Client: The target is an antibiotic biosynthesis monooxygenase from the Terrabacteria group: MEKFGLIGRLIAVPGKRDELAALLLDAAAAAESFDGCELYAVHVADDDPDGVWVTEVWRDAAAHQASLQLESTKAMIARGRALIAGFGESRKLRTLGGKGLS

The starting antibody Fv, numbered sequentially along each chain, is: VH: EVQLVQSGAEVKKPGESLKISCKGSGYTSTFYFIGWVRQMPGKGLEWMGDIFLEDSFATYSEKFKVQVTISADKSISTAYLQWSSLKASDTAMYYCARHDIGDDEFGYGAFAYWGQGTLVTVSS VL: DIVMTQTPLSLSVTPGQPASISCRSSQSLLVDSLGNLLHWYLQKPGQSPQLLIYKASNRFSGVPDRFSGSGSGTDFTLKISRVEAEDVGVYYCSQGNQLPITFGQGTKVEIK

Predicted complex (target, then binder):
Amino acid sequence: MEKFGLIGRLIAVPGKRDELAALLLDAAAAAESFDGCELYAVHVADDDPDGVWVTEVWRDAAAHQASLQLESTKAMIARGRALIAGFGESRKLRTLGGKGLS
Amino acid sequence: EVQLVQSGAEVKKPGESLKISCKGSGYTSTFYFIGWVRQMPGKGLEWMGDIFLEDSFATYSEKFKVQVTISADKSISTAYLQWSSLKASDTAMYYCARHDIGDDEFGYGAFAYWGQGTLVTVSS
Amino acid sequence: DIVMTQTPLSLSVTPGQPASISCRSSQSLLVDSLGNLLHWYLQKPGQSPQLLIYKASNRFSGVPDRFSGSGSGTDFTLKISRVEAEDVGVYYCSQGNQLPITFGQGTKVEIK
């Protein structure tokens, strides 16, 4: 069964990339308890001083949508919104599998 | 039933300070933003900045960053816009407007609720 | 900054006729997980702006169904299927994709 994948770049407020990444790592840690979350990884690139990249894999789109309704998720998003200057590149993906995925 | 009520019109002289307010009602949550939007006479809308009410973290347009201070008192659901020294060019209508966190029904930057506006006139 | 360009800047419409307003952004407003972060407002004479359309195509509560929004990416359109006297005012598009939040110049709609 194909899985629901997301890849996206968040543009941090200048000087706040590390703080945004730390918050997203908290989100990754919380994702351990989210039903249907199979991967949540946070990245930075040396040539992208304001960007934080997130890759996610979920059982299906419904599981991802359900996680967005949780009060804990909403609180994290609100904290992050003040650190985010904008949204960069993003893709919804049909995740076909791979090492590290079930 | 969500309402934003702004403080009344102001007539000031150049160099004077001013603090105007925007009080929200109809919700108990503090997980929302209040944005300030300037409209100069006969002109369009300009976003000045936002404040997240829960933690009072303000973000500013670079144009307004050193000209104004945005603050909040979440205990009374009120946001403020403040000048330390007004200029004649600050004459404008100032709106507050609310938007929620960006994963909600309306999305980032969708100002669903607006105050009635505060007219600020700065003249000598 | 993302520049929002509206056309036309002024529009005179016979009552009951359609109207169409274009909004173009200097960068794509499509965020795959969130949709198009493009919003439309109406400011009636002497009033505060009011939200009409959010995320390109969704009508805000209480907005009549004669208003519709369409488009994706960089090109967006607001349509009024039959203009009524109460629709007079200035229409603005805005983007929520990146700070600073920016508005189009406005389109003044009036009845002829």

Consultant: Nothing here comes from an assay; every structure and every effect on binding is a model's prediction.

Client: The first step is L:L34V, in the light chain's CDR-L1, where L:Leu34 has no stable contact with the target. Does it reduce affinity?

Consultant: Yes, predicted affinity decreases, so the starting design remains the incumbent. The variant cannot be placed reliably on the target, and the contacts do not explain the loss.

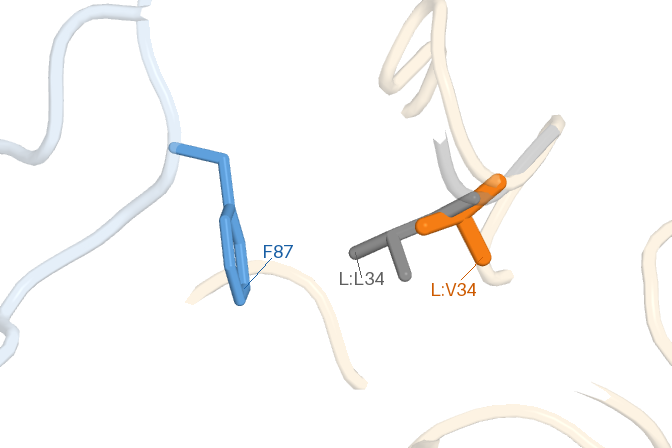
L:L34V near target Phe87, with the old side chain gray, the new one orange and the target residue blue. Throughout, dashed lines are the polar contacts of just the one model drawn; the text follows the consensus of the predictions, so the two can differ.

Client: On the heavy chain, H:Ile101 rests against target Lys74 and Ile77, while H:Gly102 has no regular partner. L:Asp32 makes a backbone hydrogen bond to target Ser90 and also touches Arg91. Is combining H:I101F, H:G102I and L:D32N neutral?

Consultant: No, it is predicted to be detrimental, and the incumbent stays. No dependable binding mode emerges. Extra bulk in CDR-H3 may crowd the target helix, but that cannot be separated from losing the aspartate's charge.

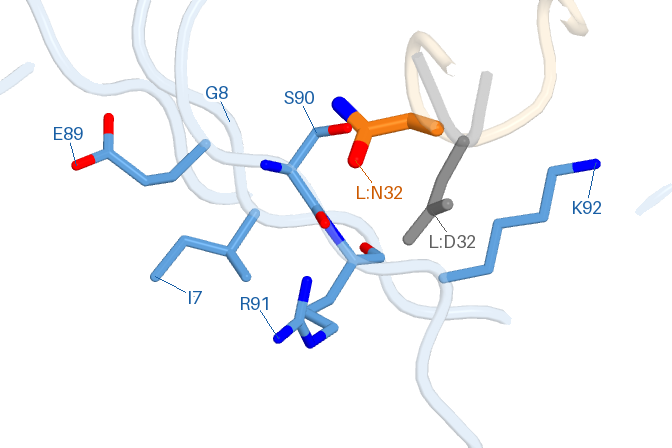
L:D32N overlaid on the earlier pose, with target Glu89, Ser90, Arg91 and Lys92.

Client: H:Phe52 and H:Phe57 in CDR-H2 cover target Ala78 and Ala82 respectively, and H:Tyr108 in CDR-H3 meets Arg81 and Phe87. What happens with H:F52Y, H:F57K and H:Y108D?

Consultant: Modelled binding deteriorates sharply, so none is kept. The new contacts are uncertain. Exchanging aromatic rings for charged groups could remove packing and make water costlier to shed, though no single replacement can be blamed.

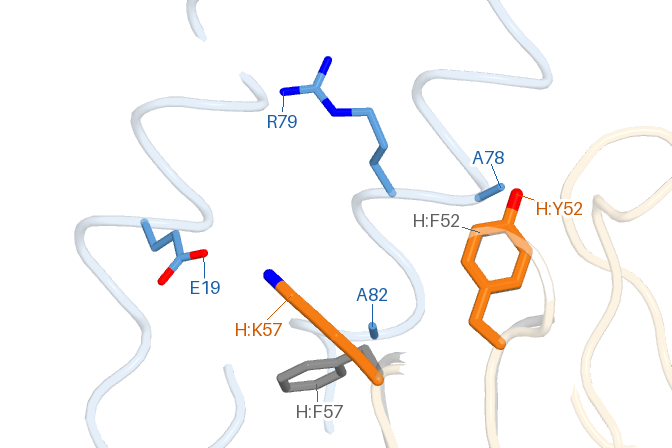
H:F52Y and H:F57K overlaid on the earlier pose, with target Ala78, Arg79 and Ala82.

Client: H:Thr59 only grazes target Ala82, as H:Asp103 does Leu68. In CDR-L3, L:Asn97 hydrogen-bonds to target Phe87, backbone to backbone. Characterise the effect of H:T59N, H:D103P and L:N97Y.

Consultant: Favourable: predicted binding improves, making this the incumbent. L:Tyr97 lies against the target strand at Gly86 and Phe87 and hydrogen-bonds to the latter's backbone. H:Pro103 settles against target Leu68, while H:Asn59 still just brushes Ala82.

Elsewhere, L:Asp32 and L:Gln98 gain hydrogen bonds to the target backbone at Ser90 and Ala85, and L:Leu99 reaches Ala82. H:Phe31, H:Phe57 and H:Tyr108 lose their packing with target Ala75, Ala82 and Arg81 respectively. Better coverage of the strand and Leu68 plausibly outweighs those losses, but the credit belongs to the set.

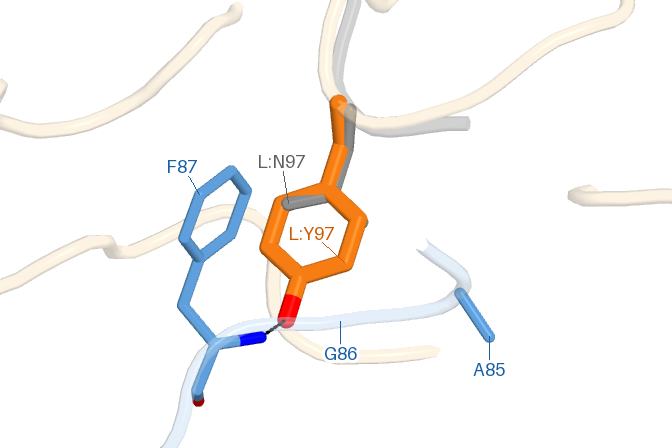
L:N97Y with target Ala85, Gly86 and Phe87, the old binder overlaid on the new pose.

Client: L:D32E lengthens the CDR-L1 aspartate that bonds to the backbone of target Ser90. Does it disrupt association?

Consultant: Yes, association is predicted to be severely disrupted, so L:Asp32 stays. The glutamate reaches target Lys92 and forms a salt bridge, but the Ser90 bond goes and the binder shifts. H:Tyr108 regains target Arg81, while H:Ile101 loses Ile77, L:Gln98 its Ala85 bond and L:Leu99 its Ala82 contact. Since the charge is unchanged, reach seems to matter: a new salt bridge need not repay a disturbed fit.

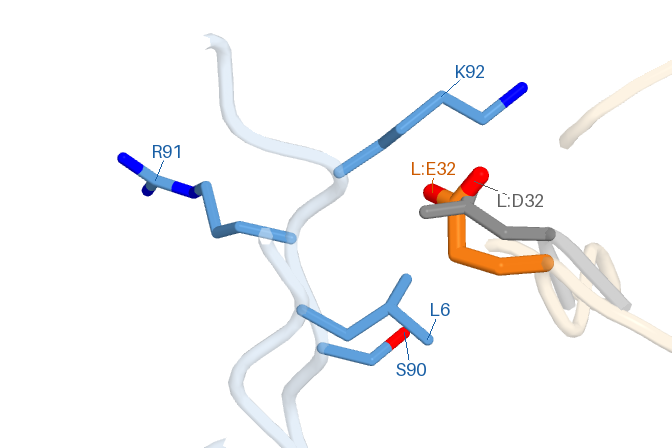
L:D32E with target Ser90, Arg91 and Lys92, the old binder overlaid on the new pose.

Client: H:Phe52 now sits against target Ala75 and Ala78, while H:Asp55 and H:His99 lightly touch Arg79 and Arg81 respectively. Is the set H:F52Y, H:D55E and H:H99Y neutral for binding?

Consultant: No, it is computed to be highly detrimental and is dropped. The model finds no trustworthy placement. All three side chains grow, so crowding along the helix is possible, but no contacts confirm it.

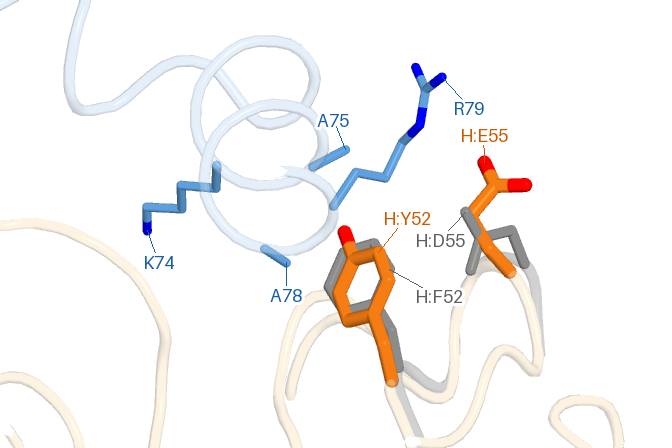
H:F52Y and H:D55E with target Lys74, Ala75, Ala78 and Arg79.

Client: H:Ile101 contacts target Lys74, Ile77 and Ala78, H:Phe106 has no consistent contact, and L:Tyr97 covers target Gly86 and Phe87. What happens when the binder carries H:I101V, H:F106Y and L:Y97K?

Consultant: Binding is expected to deteriorate, and the incumbent holds. The binder sits differently, with H:Val101 against target Ala78 and Arg81 and H:Tyr106 still unengaged. L:Lys97 touches target Phe87 and bonds to it backbone to backbone, but leaves Gly86 uncovered. Losing the ring may contribute, although this step does not isolate it.

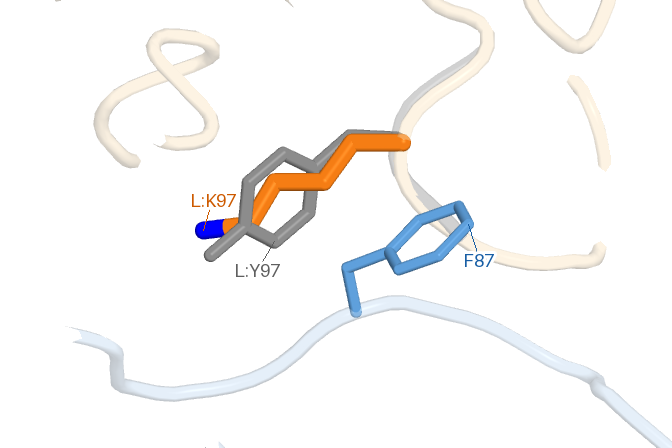
L:Y97K with target Phe87, the old binder overlaid on the new pose.

Client: In CDR-H1, H:Phe31 touches target Glu71. L:Val31 touches target Phe87, and H:Phe106 remains without a partner. Characterise H:F31Y, H:F106Y and L:V31I together.

Consultant: Favourable: modelled binding improves, and all three are carried forward. H:Tyr31 spans target Glu71 and Lys74, L:Ile31 keeps Phe87, and H:Tyr106 makes no lasting contact. Target Arg81 gains packing from H:Tyr108 and hydrogen bonds from the backbones of L:Gly96 and L:Tyr97, but loses a salt bridge with H:Asp50. H:Ile101 also loses target Ile77. Broader helix contact and the rearrangement around Arg81 may explain the joint gain.

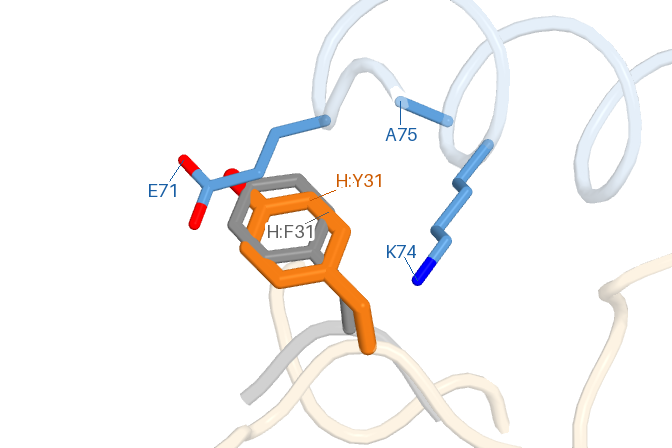
H:F31Y with target Glu71, Lys74 and Ala75.

Client: H:Tyr31 now meets target Glu71 and Lys74, H:Asp55 forms a salt bridge with Arg79, and L:Gln98 bonds to the Ala85 backbone. Do H:Y31F, H:D55S and L:Q98L disrupt association?

Consultant: Yes, the prediction is a major disruption, so the incumbent stands. The bound arrangement is unresolved. Serine cannot make the salt bridge and leucine's side chain cannot hydrogen-bond, so lost polar anchoring is a reasonable guess.

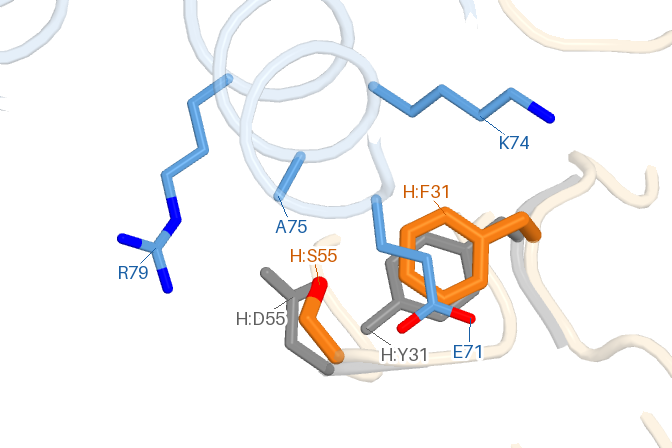
H:Y31F and H:D55S overlaid on the earlier pose, with target Glu71, Lys74, Ala75 and Arg79.

Client: H:Phe57 leans on target Arg79, the L:Gly96 backbone bonds to Arg81, and L:Leu99 contacts Arg81 and Ala82. Do H:F57W, L:G96P and L:L99F reduce affinity?

Consultant: Yes, predicted affinity falls steeply, and they are discarded. With no reliable complex, the cause is speculative: proline may distort CDR-L3 where its backbone meets target Arg81, and the larger rings may not fit.

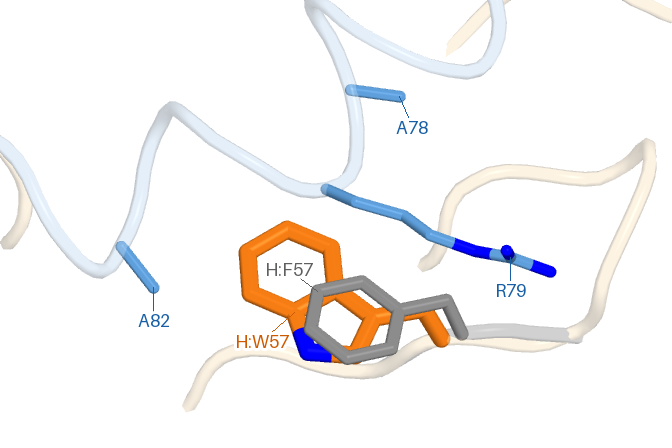
H:F57W overlaid on the earlier pose, with target Ala78, Arg79 and Ala82.

Client: H:Tyr31 adjoins target Glu71 and Lys74, H:Pro103 touches Leu68, and L:Tyr97 engages Arg81, Gly86 and Phe87. Are H:Y31H, H:P103M and L:Y97W neutral together?

Consultant: No, they are strongly detrimental in the model, and the incumbent remains. The variant's position is uncertain. Tryptophan could be too wide for the strand, or losing proline could loosen CDR-H3, but neither is examined alone.

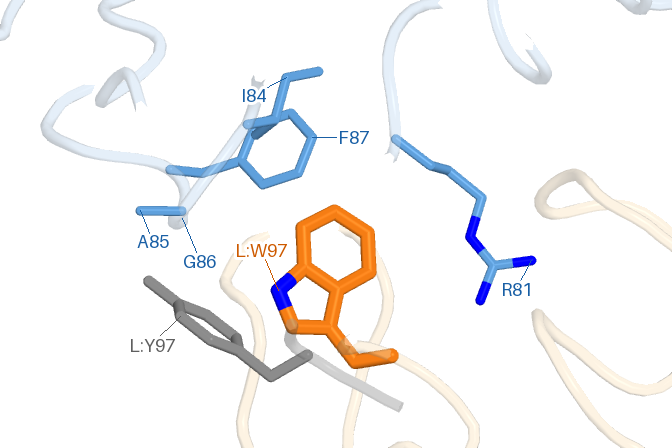
L:Y97W with target Arg81, Ile84, Ala85, Gly86 and Phe87.

Client: H:Phe52 covers target Ala75 and Ala78, while L:Ile31 and L:Tyr97 share Phe87. What happens to binding with H:F52L, L:I31V and L:Y97K?

Consultant: It is predicted to deteriorate greatly, so nothing is adopted. No convincing pose results. Removing two rings and trimming the isoleucine may weaken packing on helix and strand at once.

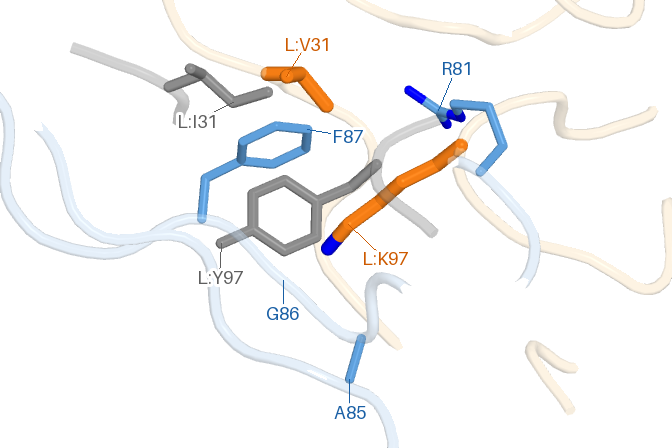
L:Y97K and L:I31V with target Arg81, Ala85, Gly86 and Phe87.

Client: H:Ile101 currently rests on target Lys74 and Ala78. Characterise the effect of H:I101V alone.

Consultant: Favourable: computed binding improves, giving a new incumbent. H:Val101 keeps both contacts and adds target Ile77. Being one carbon smaller probably lets it nestle closer to the helix. The same replacement is part of the losing seventh step, so a set's result need not apply to each member.

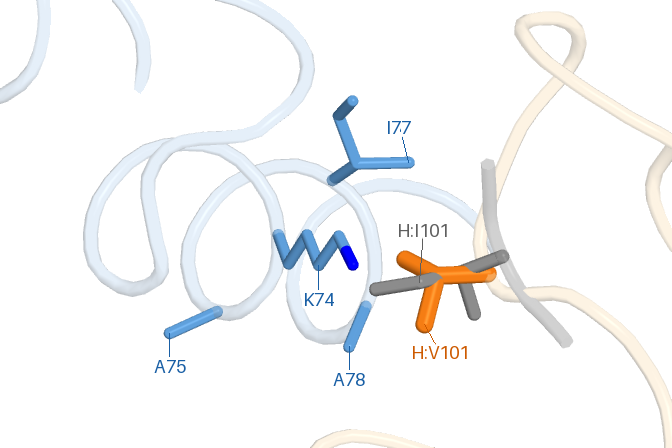
H:I101V with target Lys74, Ala75, Ile77 and Ala78.

Client: L:Tyr97 lies over target Gly86 and Phe87, with hydrogen bonds to Arg81 and the Phe87 backbone. Does L:Y97K by itself disrupt association?

Consultant: Yes, predicted association is badly disrupted, and the tyrosine stays. The model cannot settle on a pose, but here the loss belongs to one replacement. Glycine leaves the target's strand backbone exposed, and a flat ring probably covers it better than a flexible, charged chain.

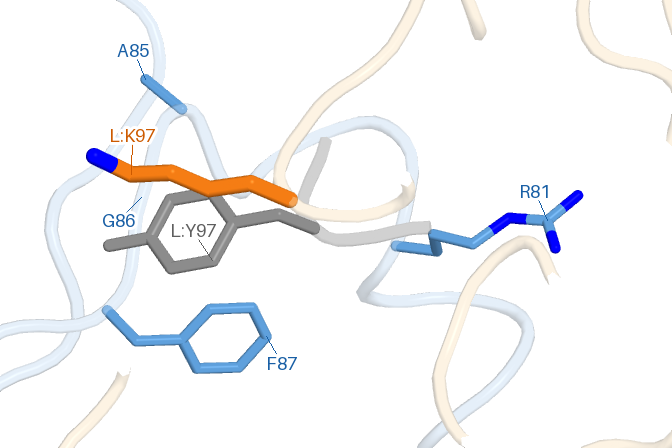
L:Y97K with target Arg81, Ala85, Gly86 and Phe87.

Client: L:Tyr97 has those same partners, H:Phe52 meets target Ala75 and Ala78, and L:Phe60 in CDR-L2 has no persistent contact. Do H:F52Y, L:F60Y and L:Y97K reduce affinity?

Consultant: Yes, modelled affinity drops heavily, leaving the incumbent in place. The binder shifts: H:Tyr52 bonds to the backbone of target Ala78 and touches Ala82, L:Lys97 has only a backbone bond with Phe87, and L:Tyr60 stays uninvolved. H:Phe33 trades target Ala78 for Arg81, H:Phe57 gains Val13 and Lys16, and H:Tyr31 loses Glu71 and Lys74. L:Y97K could account for the drop, so the effect of H:F52Y itself remains open.

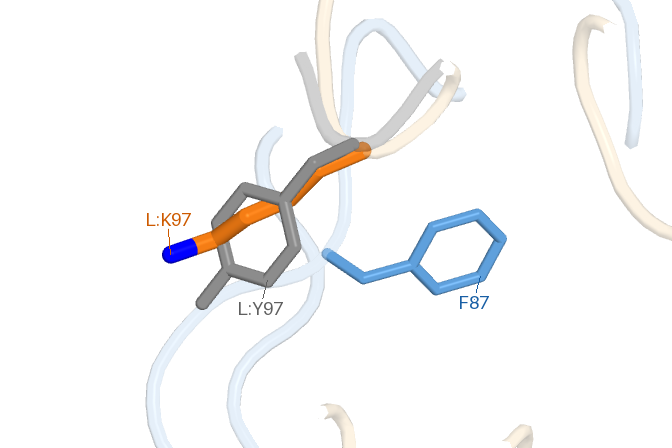
L:Y97K beside target Phe87, with the old binder superimposed on the new pose.

Client: Which design is best overall?

Consultant: The incumbent from the thirteenth step: VH: EVQLVQSGAEVKKPGESLKISCKGSGYTSTYYFIGWVRQMPGKGLEWMGDIFLEDSFANYSEKFKVQVTISADKSISTAYLQWSSLKASDTAMYYCARHDVGPDEYGYGAFAYWGQGTLVTVSS VL: DIVMTQTPLSLSVTPGQPASISCRSSQSLLIDSLGNLLHWYLQKPGQSPQLLIYKASNRFSGVPDRFSGSGSGTDFTLKISRVEAEDVGVYYCSQGYQLPITFGQGTKVEIK

It carries H:F31Y, H:T59N, H:I101V, H:D103P, H:F106Y, L:V31I and L:N97Y. Its predicted binding is far better than the starting design's, with moderate confidence in the interface.

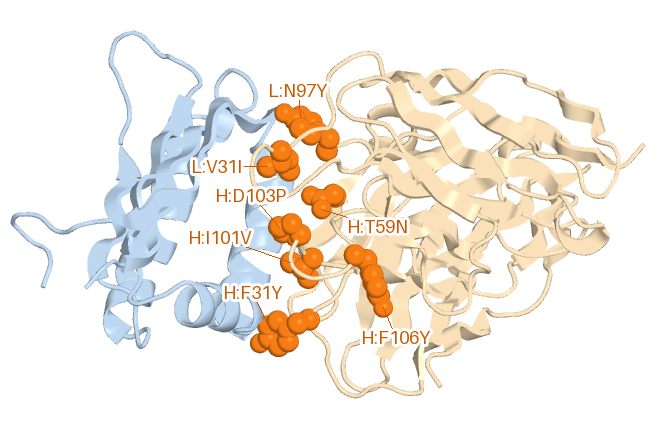
The whole final complex, with the target pale blue, the binder pale orange and side chains that differ from the start as orange spheres.

Client: What does this target want from a binder?

Consultant: The predictions favour a light chain fitted along the target's strand and a heavy chain against its helices. On the strand, they favour the flat ring of L:Tyr97 over Gly86 and Phe87, aliphatic L:Ile31 beside Phe87, and hydrogen bonds from L:Gln98 and the short L:Asp32 to the backbones of Ala85 and Ser90. Target Arg81 is held by H:Tyr108, L:Leu99 and the backbones of L:Gly96 and L:Tyr97.

On the helices, they favour small, branched H:Val101 against target Lys74, Ile77 and Ala78, with aromatic packing from H:Tyr31, H:Phe33, H:Phe52 and H:Phe57. H:Asp55 pairs with target Arg79, and H:Asp104 meets Leu68 and Gln69.

The clearest preferences come from single replacements: valine over isoleucine at H:101, and avoiding lysine at L:97, glutamate at L:32 and, for unexplained reasons, valine at L:34. Less certainly, because the evidence comes from combined edits, the predictions discourage exchanging contact aromatics for charges, removing polar anchors, enlarging the heavy chain's packing residues at H:52, H:57 or H:101, and putting proline at L:96.